Student: The target is a HicB-like antitoxin domain protein from Eubacteriales: MPITYPACFFKEENGYSVIFSDLNDLSTCDETFKGAMQMATDCLAGYLYWAKWDGEDIPLPSKQEKIDPDAIAKRIGFEPGPSLIIPITVDVDDYANIYFKSQLNQ

The starting minibinder is: MNREERKRLISRALVYLYRKFGLKLTPEELREFLNSPELLAKEEVSPEEIAEVMERILTEVARKKGLDPEEVIREMRKVIQ

The predicted pose of the binder on its target:
């Protein structure tokens, strides 16, 4: 079943930083926007996979309008700058079959 | 593993450590892992090469965060392997 969390993308000098404020500022980055989208998807999938594996509670996603990029930047020590809120959707079972089974099958 | 594959593997390991130990990274620390000059110099790297680089970075970073580096590294290697 797919799950969606809003992610805040900050444009930096040499790339993008991605923050999931609902997941205690879980973060990733990449030099390109397309790469940052891929890293965000993979990062969220991994978070949800291991949370499900551990049986731990997962914070509910916020509505996009409640995400405050300036507050996030201040909290993580970023200079204010251009930002974009993008909903990231993952199906954890699809990711587990492709990425984590490959690692475990090592 | 090419650059995209290694970044995803590193990210998965870091997410696991975040959940297990509360290992929160600053943007600079995250870039140390994902854009390590040692790995960037190679077009292809093995999972063991990735684990070795992460171990060196984690030795300093885990200690700075008040975590036991040996325990953190042991858990990281479960994911990279």
């Amino acid at each position: 079943m797919p799950i969606t969390y809003p992610a805040c993308f900050f444009k930096e000098e040499n790339g993008y930083s991605v923050i999931f404020s609902d997941l205690n500022d879980l973060s990733t980055c990449d030099e390109t926007f397309k790469g940052a989208m891929q890293m965000a998807t993979d990062c969220l999938a991994g978070y949800l996979y291991w949370a499900k594996w551990d049986g731990e509670d997962i914070p509910l996603p916020s509505k996009q309008e409640k995400i405050d990029p300036d507050a996030i930047a201040k909290r993580i020590g970023f200079e204010p700058g251009p930002s974009l809120i993008i909903p990231i959707t993952v199906d954890v079972d699809d990711y587990a079959n492709i990425y984590f089974k490959s690692q475990l099958n090592q | 593993m090419n650059r995209e594959e290694r970044k995803r593997l590193i990210s998965r390991a870091l997410v696991y450590l975040y959940r297990k130990f509360g290992l929160k990274l600053t943007p600079e620390e995250l870039r140390e892992f994902l854009n390590s000059p040692e790995l960037l110099a190679k077009e292809e790297v093995s999972p063991e090469e990735i684990a070795e680089v992460m171990e060196r970075i984690l030795t300093e970073v885990a200690r700075k965060k008040g975590l036991d580096p040996e325990e953190v590294i042991r858990e990281m290697r479960k994911v990279i392997q």

Where do they meet?

Tutor: The binder's first helix lies against the target's helical face around M39, D42, C43, Y47 and W50. The following loop and second helix reach target N24 and the strand containing S27 to D30. Every structure and binding outcome here is computed, and none is measured.

Student: What is the net effect of K24R/R31L on binding?

Tutor: A large predicted loss. Originally, binder K24 hydrogen-bonds to target N24, and binder R31 forms a salt bridge with target E12. Leucine cannot supply that charge, but the variant has no reliable placement, so neither substitution can be singled out.

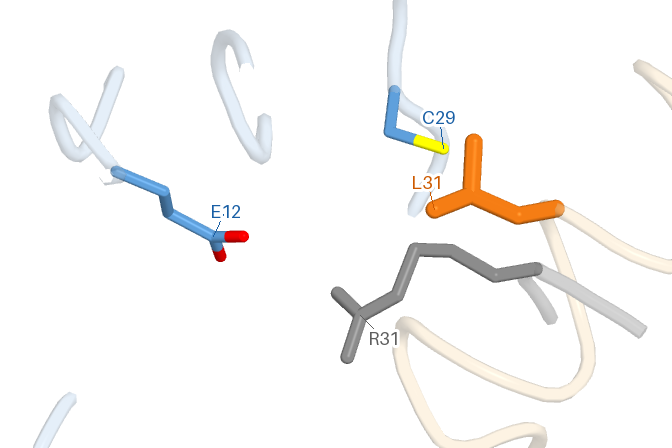
R31L near target E12 and C29, with the old side chain gray, the new one orange and target residues blue. Dashes in these pictures mark polar contacts in a single prediction; the text goes by what most predictions agree on, which may be fewer bonds.

Student: Is N35F an improvement or a regression?

Tutor: A predicted improvement, and it becomes the current lead. The binder's loop asparagine only grazes target E31, whereas phenylalanine rests against D30 and E31. The ring probably helps by covering more surface, since even acidic side chains have nonpolar stems.

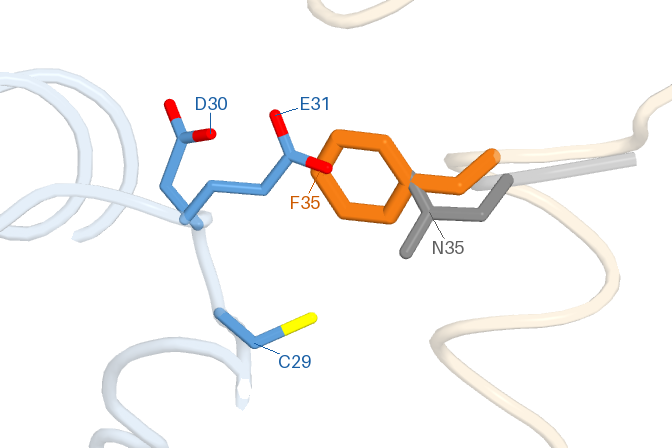
N35F beside target C29, D30 and E31.

Student: Does V15Y/F35L compromise binding relative to the current lead?

Tutor: Yes, severely, in the prediction. Binder V15 nestles against target C43, G46 and Y47, while tyrosine contacts L26 instead, and binder Y16 loses target W50. L35 still touches target D30 and E31, so I suspect crowding in the first helix, though the substitutions aren't separated.

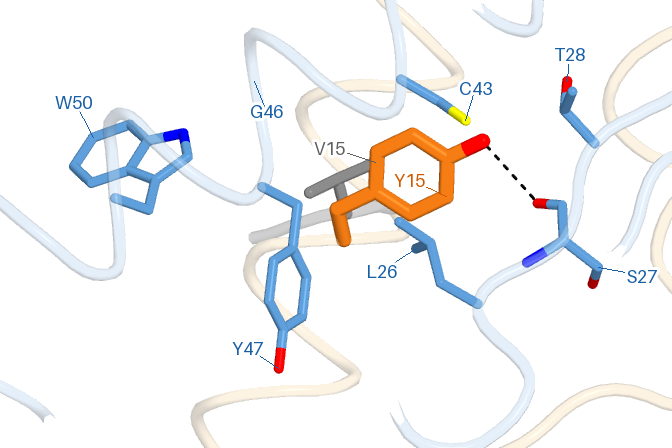
V15Y among target L26, C43, G46, Y47 and W50.

Student: Is the interaction likely to be reinforced by V15A/F35N?

Tutor: No, it is likely badly undermined, and no dependable complex emerges. Alanine may underfill the space by target C43 and Y47, while asparagine removes the helpful ring at binder position 35.

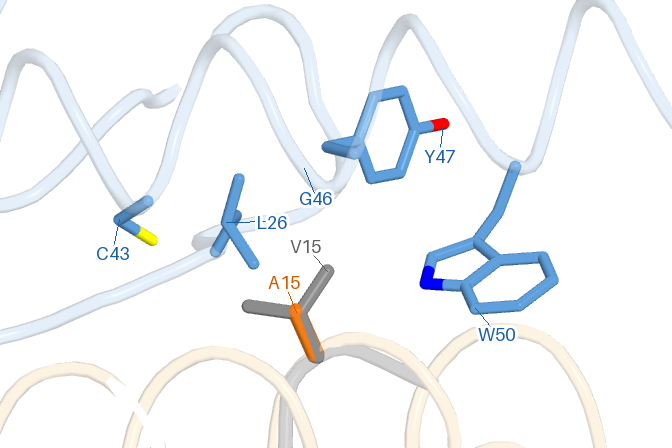
V15A, laid onto the earlier design's pose, near target C43, G46 and Y47.

Student: Does Y18H/L40E do anything to binding?

Tutor: Yes, it strengthens predicted binding greatly and becomes the current lead. In the binder's first helix, histidine gives up tyrosine's contact with target Y47 but keeps a hydrogen bond to the N24 backbone and packing against L26. Binder V15 now reaches L26 too, and binder R3 pairs with target E31. The smaller ring may fit better, but position 40 could contribute despite making no lasting contact before or after.

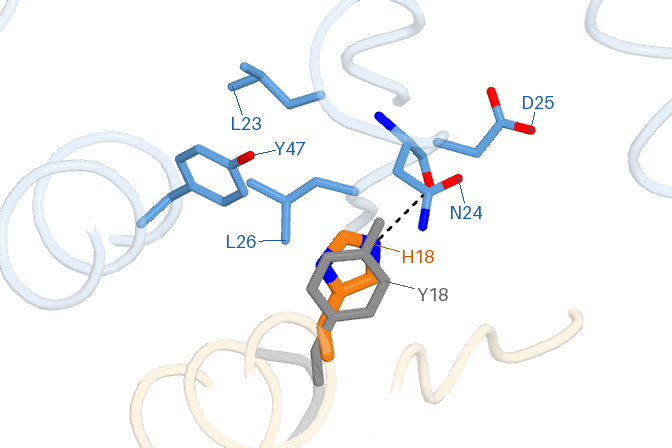
Y18H beside target L23, N24, L26 and Y47.

Student: What is the net effect of R12S/K78S?

Tutor: Essentially none is predicted, so the current lead stays. Binder R12 bridges to target D42 and leans on Y99, while serine touches F100 instead. Binder R8 picks up the D42 salt bridge, which may compensate. Binder K78 has only a glancing contact with target Q106 to lose.

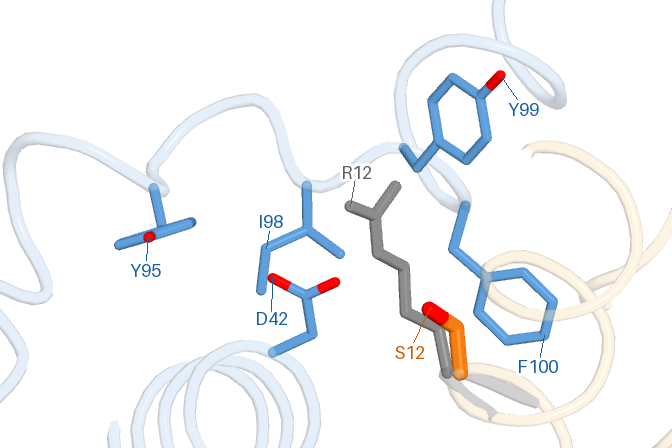
R12S near target D42, Y99 and F100.

Student: Is Y16H/H18N/R19L/F35S a step forward or back?

Tutor: Neither; it is modelled on par and isn't kept. Binder H16 still touches target W50, and N18 preserves the bond to the target's N24 backbone. L19 retains arginine's packing on target Y47, W50 and A51, but loses its Y47 hydrogen bond and salt bridges to D54 and E56. S35 swaps packing for a hydrogen bond to target E31. Gains and losses may be cancelling.

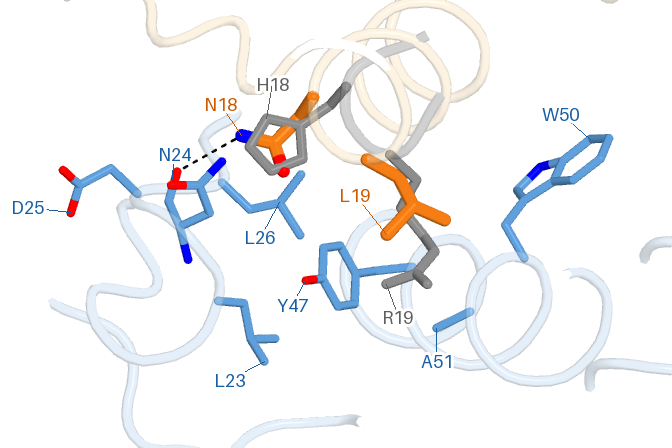
R19L and H18N near target N24, L26, Y47, W50 and A51.

Student: Does E4V/V15F/L25Y/F35Y compromise binding?

Tutor: Yes, heavily by prediction, with no trustworthy pose. In the current lead, binder E4 is near the like-charged target D30, L25 brushes target S27, and F35 covers target D30 and E31. Phenylalanine may be too bulky for V15's place beside target G46, but any of these substitutions could contribute.

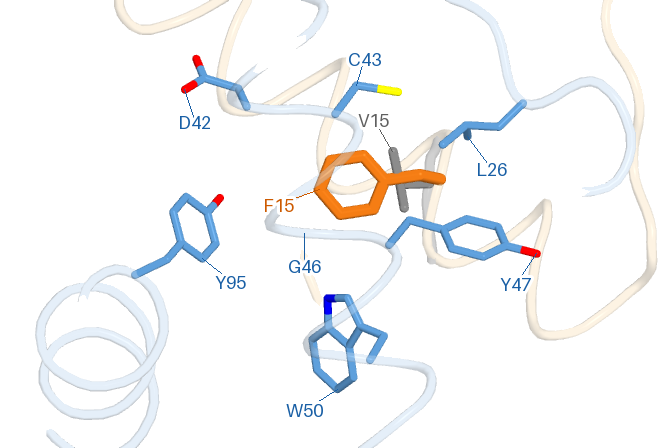
V15F among target L26, C43, G46, Y47 and W50.

Student: Is Y16H alone likely to reinforce the interaction?

Tutor: No, it likely leaves it as is, and the current lead stands. Histidine loses tyrosine's packing on target W50, and binder R19 loses its hydrogen bond to target Y47. Small gains at target E12 and C29 may offset this, but the tyrosine appears dispensable.

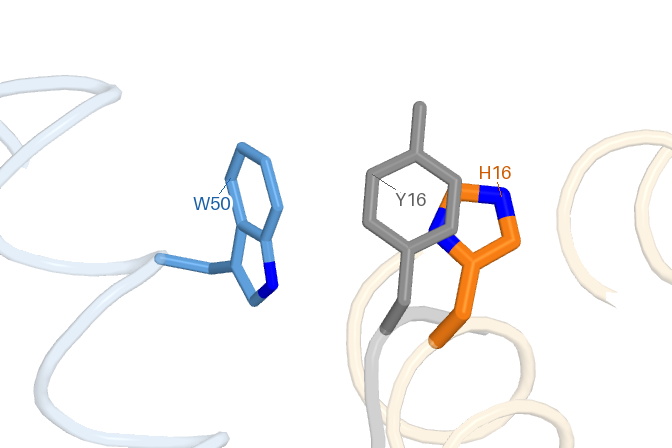
Y16H beside target W50.

Student: Does Y16H/E32R/M54L/V61L change binding at all?

Tutor: Yes, predicted binding strengthens, and all these substitutions carry into the current lead. None of the new side chains touches the target consistently, so the contacts don't explain the gain. Since Y16H alone is neutral, the others may help through the binder's charge or internal packing.

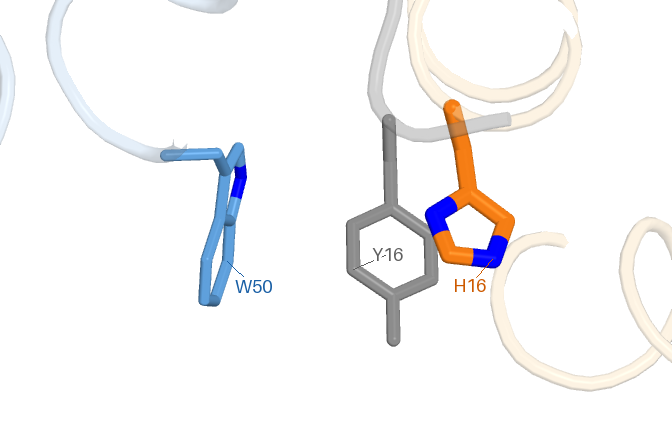
Y16H in this variant, beside target W50.

Student: What is the net effect of R12A/K24D/P27I/L34N?

Tutor: A large predicted loss. Binder A12 leaves target D42 and Y99, though binder R8 again covers D42. Aspartate at 24 loses lysine's hydrogen bond to target N24 and salt bridge to D25, and could repel D25. Binder I27 keeps target S17 and F78 but loses E12, while N34 only skims target C29 and M39, where leucine packs. The damage may be cumulative.

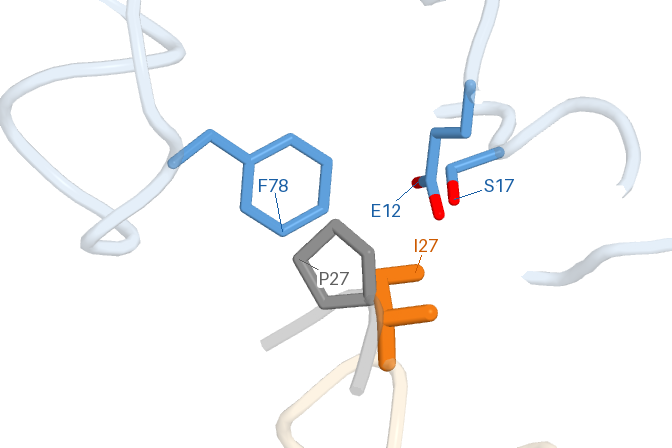
P27I near target E12, S17 and F78.

Student: Is V15P/R19K/K24H/F35L an improvement or a regression?

Tutor: A major predicted regression. Binder P15 keeps valine's contacts, but proline lacks a backbone NH and may distort the helix. Binder K19 loses target W50 and D54, H24 loses the salt bridge to target D25, and L35 hardly reaches target D30 and E31. Their shares of the loss are unclear.

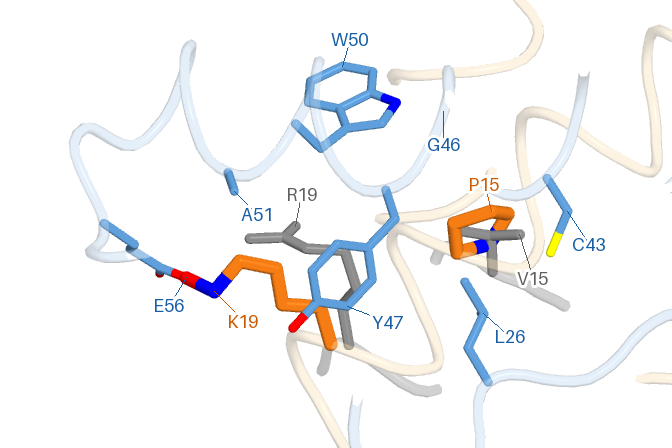
R19K and V15P near target C43, Y47, W50 and E56.

Student: Does H18I/F35R compromise binding?

Tutor: No, it is predicted to match the current lead, which stays. Isoleucine cannot form histidine's side-chain hydrogen bonds, yet it packs on target L26 and bonds to N24 through its own backbone. Binder R35 forms salt bridges with target D30 and E31, while binder R3 loses E31.

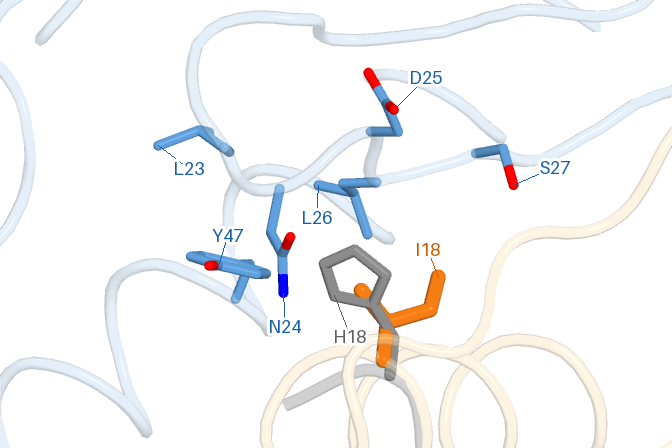
H18I beside target L23, N24 and L26.

Student: Is H18R likely to reinforce the interaction?

Tutor: No, it likely undermines it badly. Arginine still bonds to the target backbone at L23 and N24, but no longer at L26. Binder V15 also loses packing on target L26, and binder K24 on D25. A long, charged side chain probably unsettles its neighbours here.

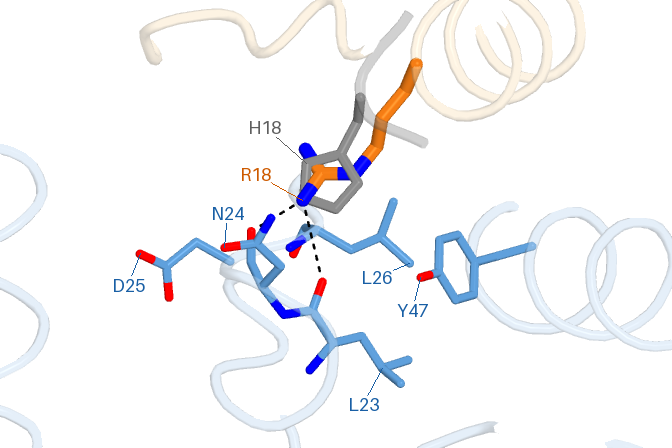
H18R beside target L23, N24, D25 and L26.

Student: Does R12L/F35K do anything to binding?

Tutor: Yes, it weakens predicted binding sharply. Binder L12 trades target D42 and Y99 for W50 and F100, with binder R8 filling in. K35 pairs with target E31 but leaves C29 and D30, and binder R3 loses E31. Serine is tolerated at 12, so losing that arginine probably isn't the whole explanation.

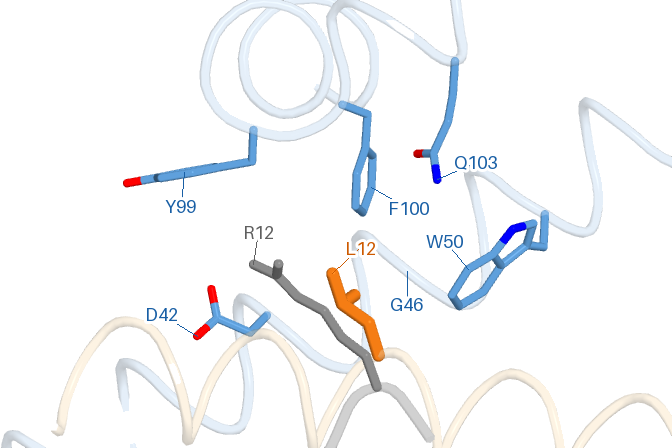
R12L near target D42, W50, Y99 and F100.

Student: What is the net effect of F35R alone?

Tutor: A predicted loss. Arginine bridges to target E31 and bonds to the N14 backbone, but gives up packing on C29 and D30, and binder R3 again loses E31. The new charge pair may merely replace an existing one at the cost of the ring. Because H18I/F35R breaks even, isoleucine may be compensating in that variant.

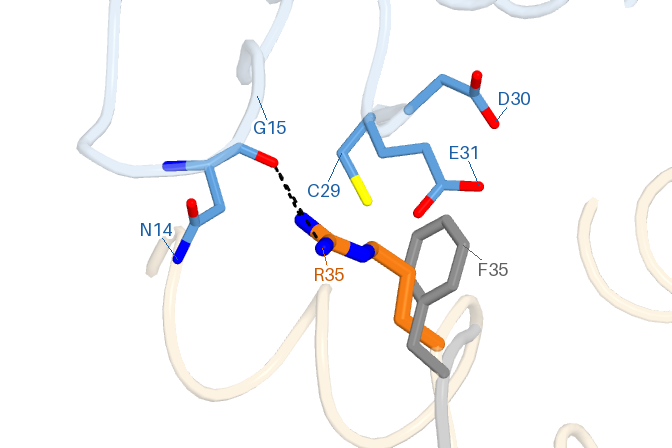
F35R near target N14, C29, D30 and E31.

Student: Which design is best overall?

Tutor: The one carrying Y16H/Y18H/E32R/N35F/L40E/M54L/V61L, predicted to bind far better than the start, with a confidently modelled interface: MNREERKRLISRALVHLHRKFGLKLTPEELRRFLFSPELEAKEEVSPEEIAEVLERILTELARKKGLDPEEVIREMRKVIQ

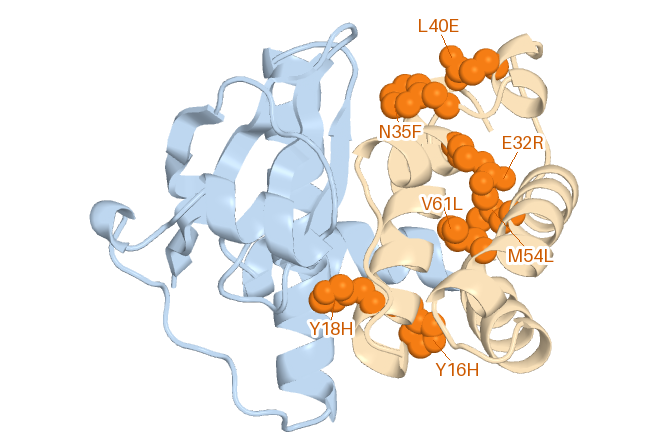
The final complex, with the target pale blue, the binder pale orange and side chains that differ from the start as orange spheres.

Student: So what does this target want from a binder?

Tutor: The predictions favor valine at binder position 15, against target L26, C43 and Y47. Every variant with an aromatic, alanine or proline there fares much worse, though always alongside other substitutions. At 18, they favor a modest side chain by target N24 and L26: histidine suits, asparagine and isoleucine are tolerated in combinations, and arginine is one to avoid. At 35, they favor phenylalanine across target C29 to E31 over asparagine or arginine.

Binder P27, L30 and L34 provide further nonpolar packing, while basic R3, K7, R12, R19 and K24 meet target E31, D30, D42, D54/E56 and D25 respectively. Positions 12, 16 and 19 allow some change, whereas every variant replacing K24 does poorly, again never in isolation. Overall, the predictions favor a snug nonpolar centre with positive charge around it, and disfavor giving up packing just to add a salt bridge.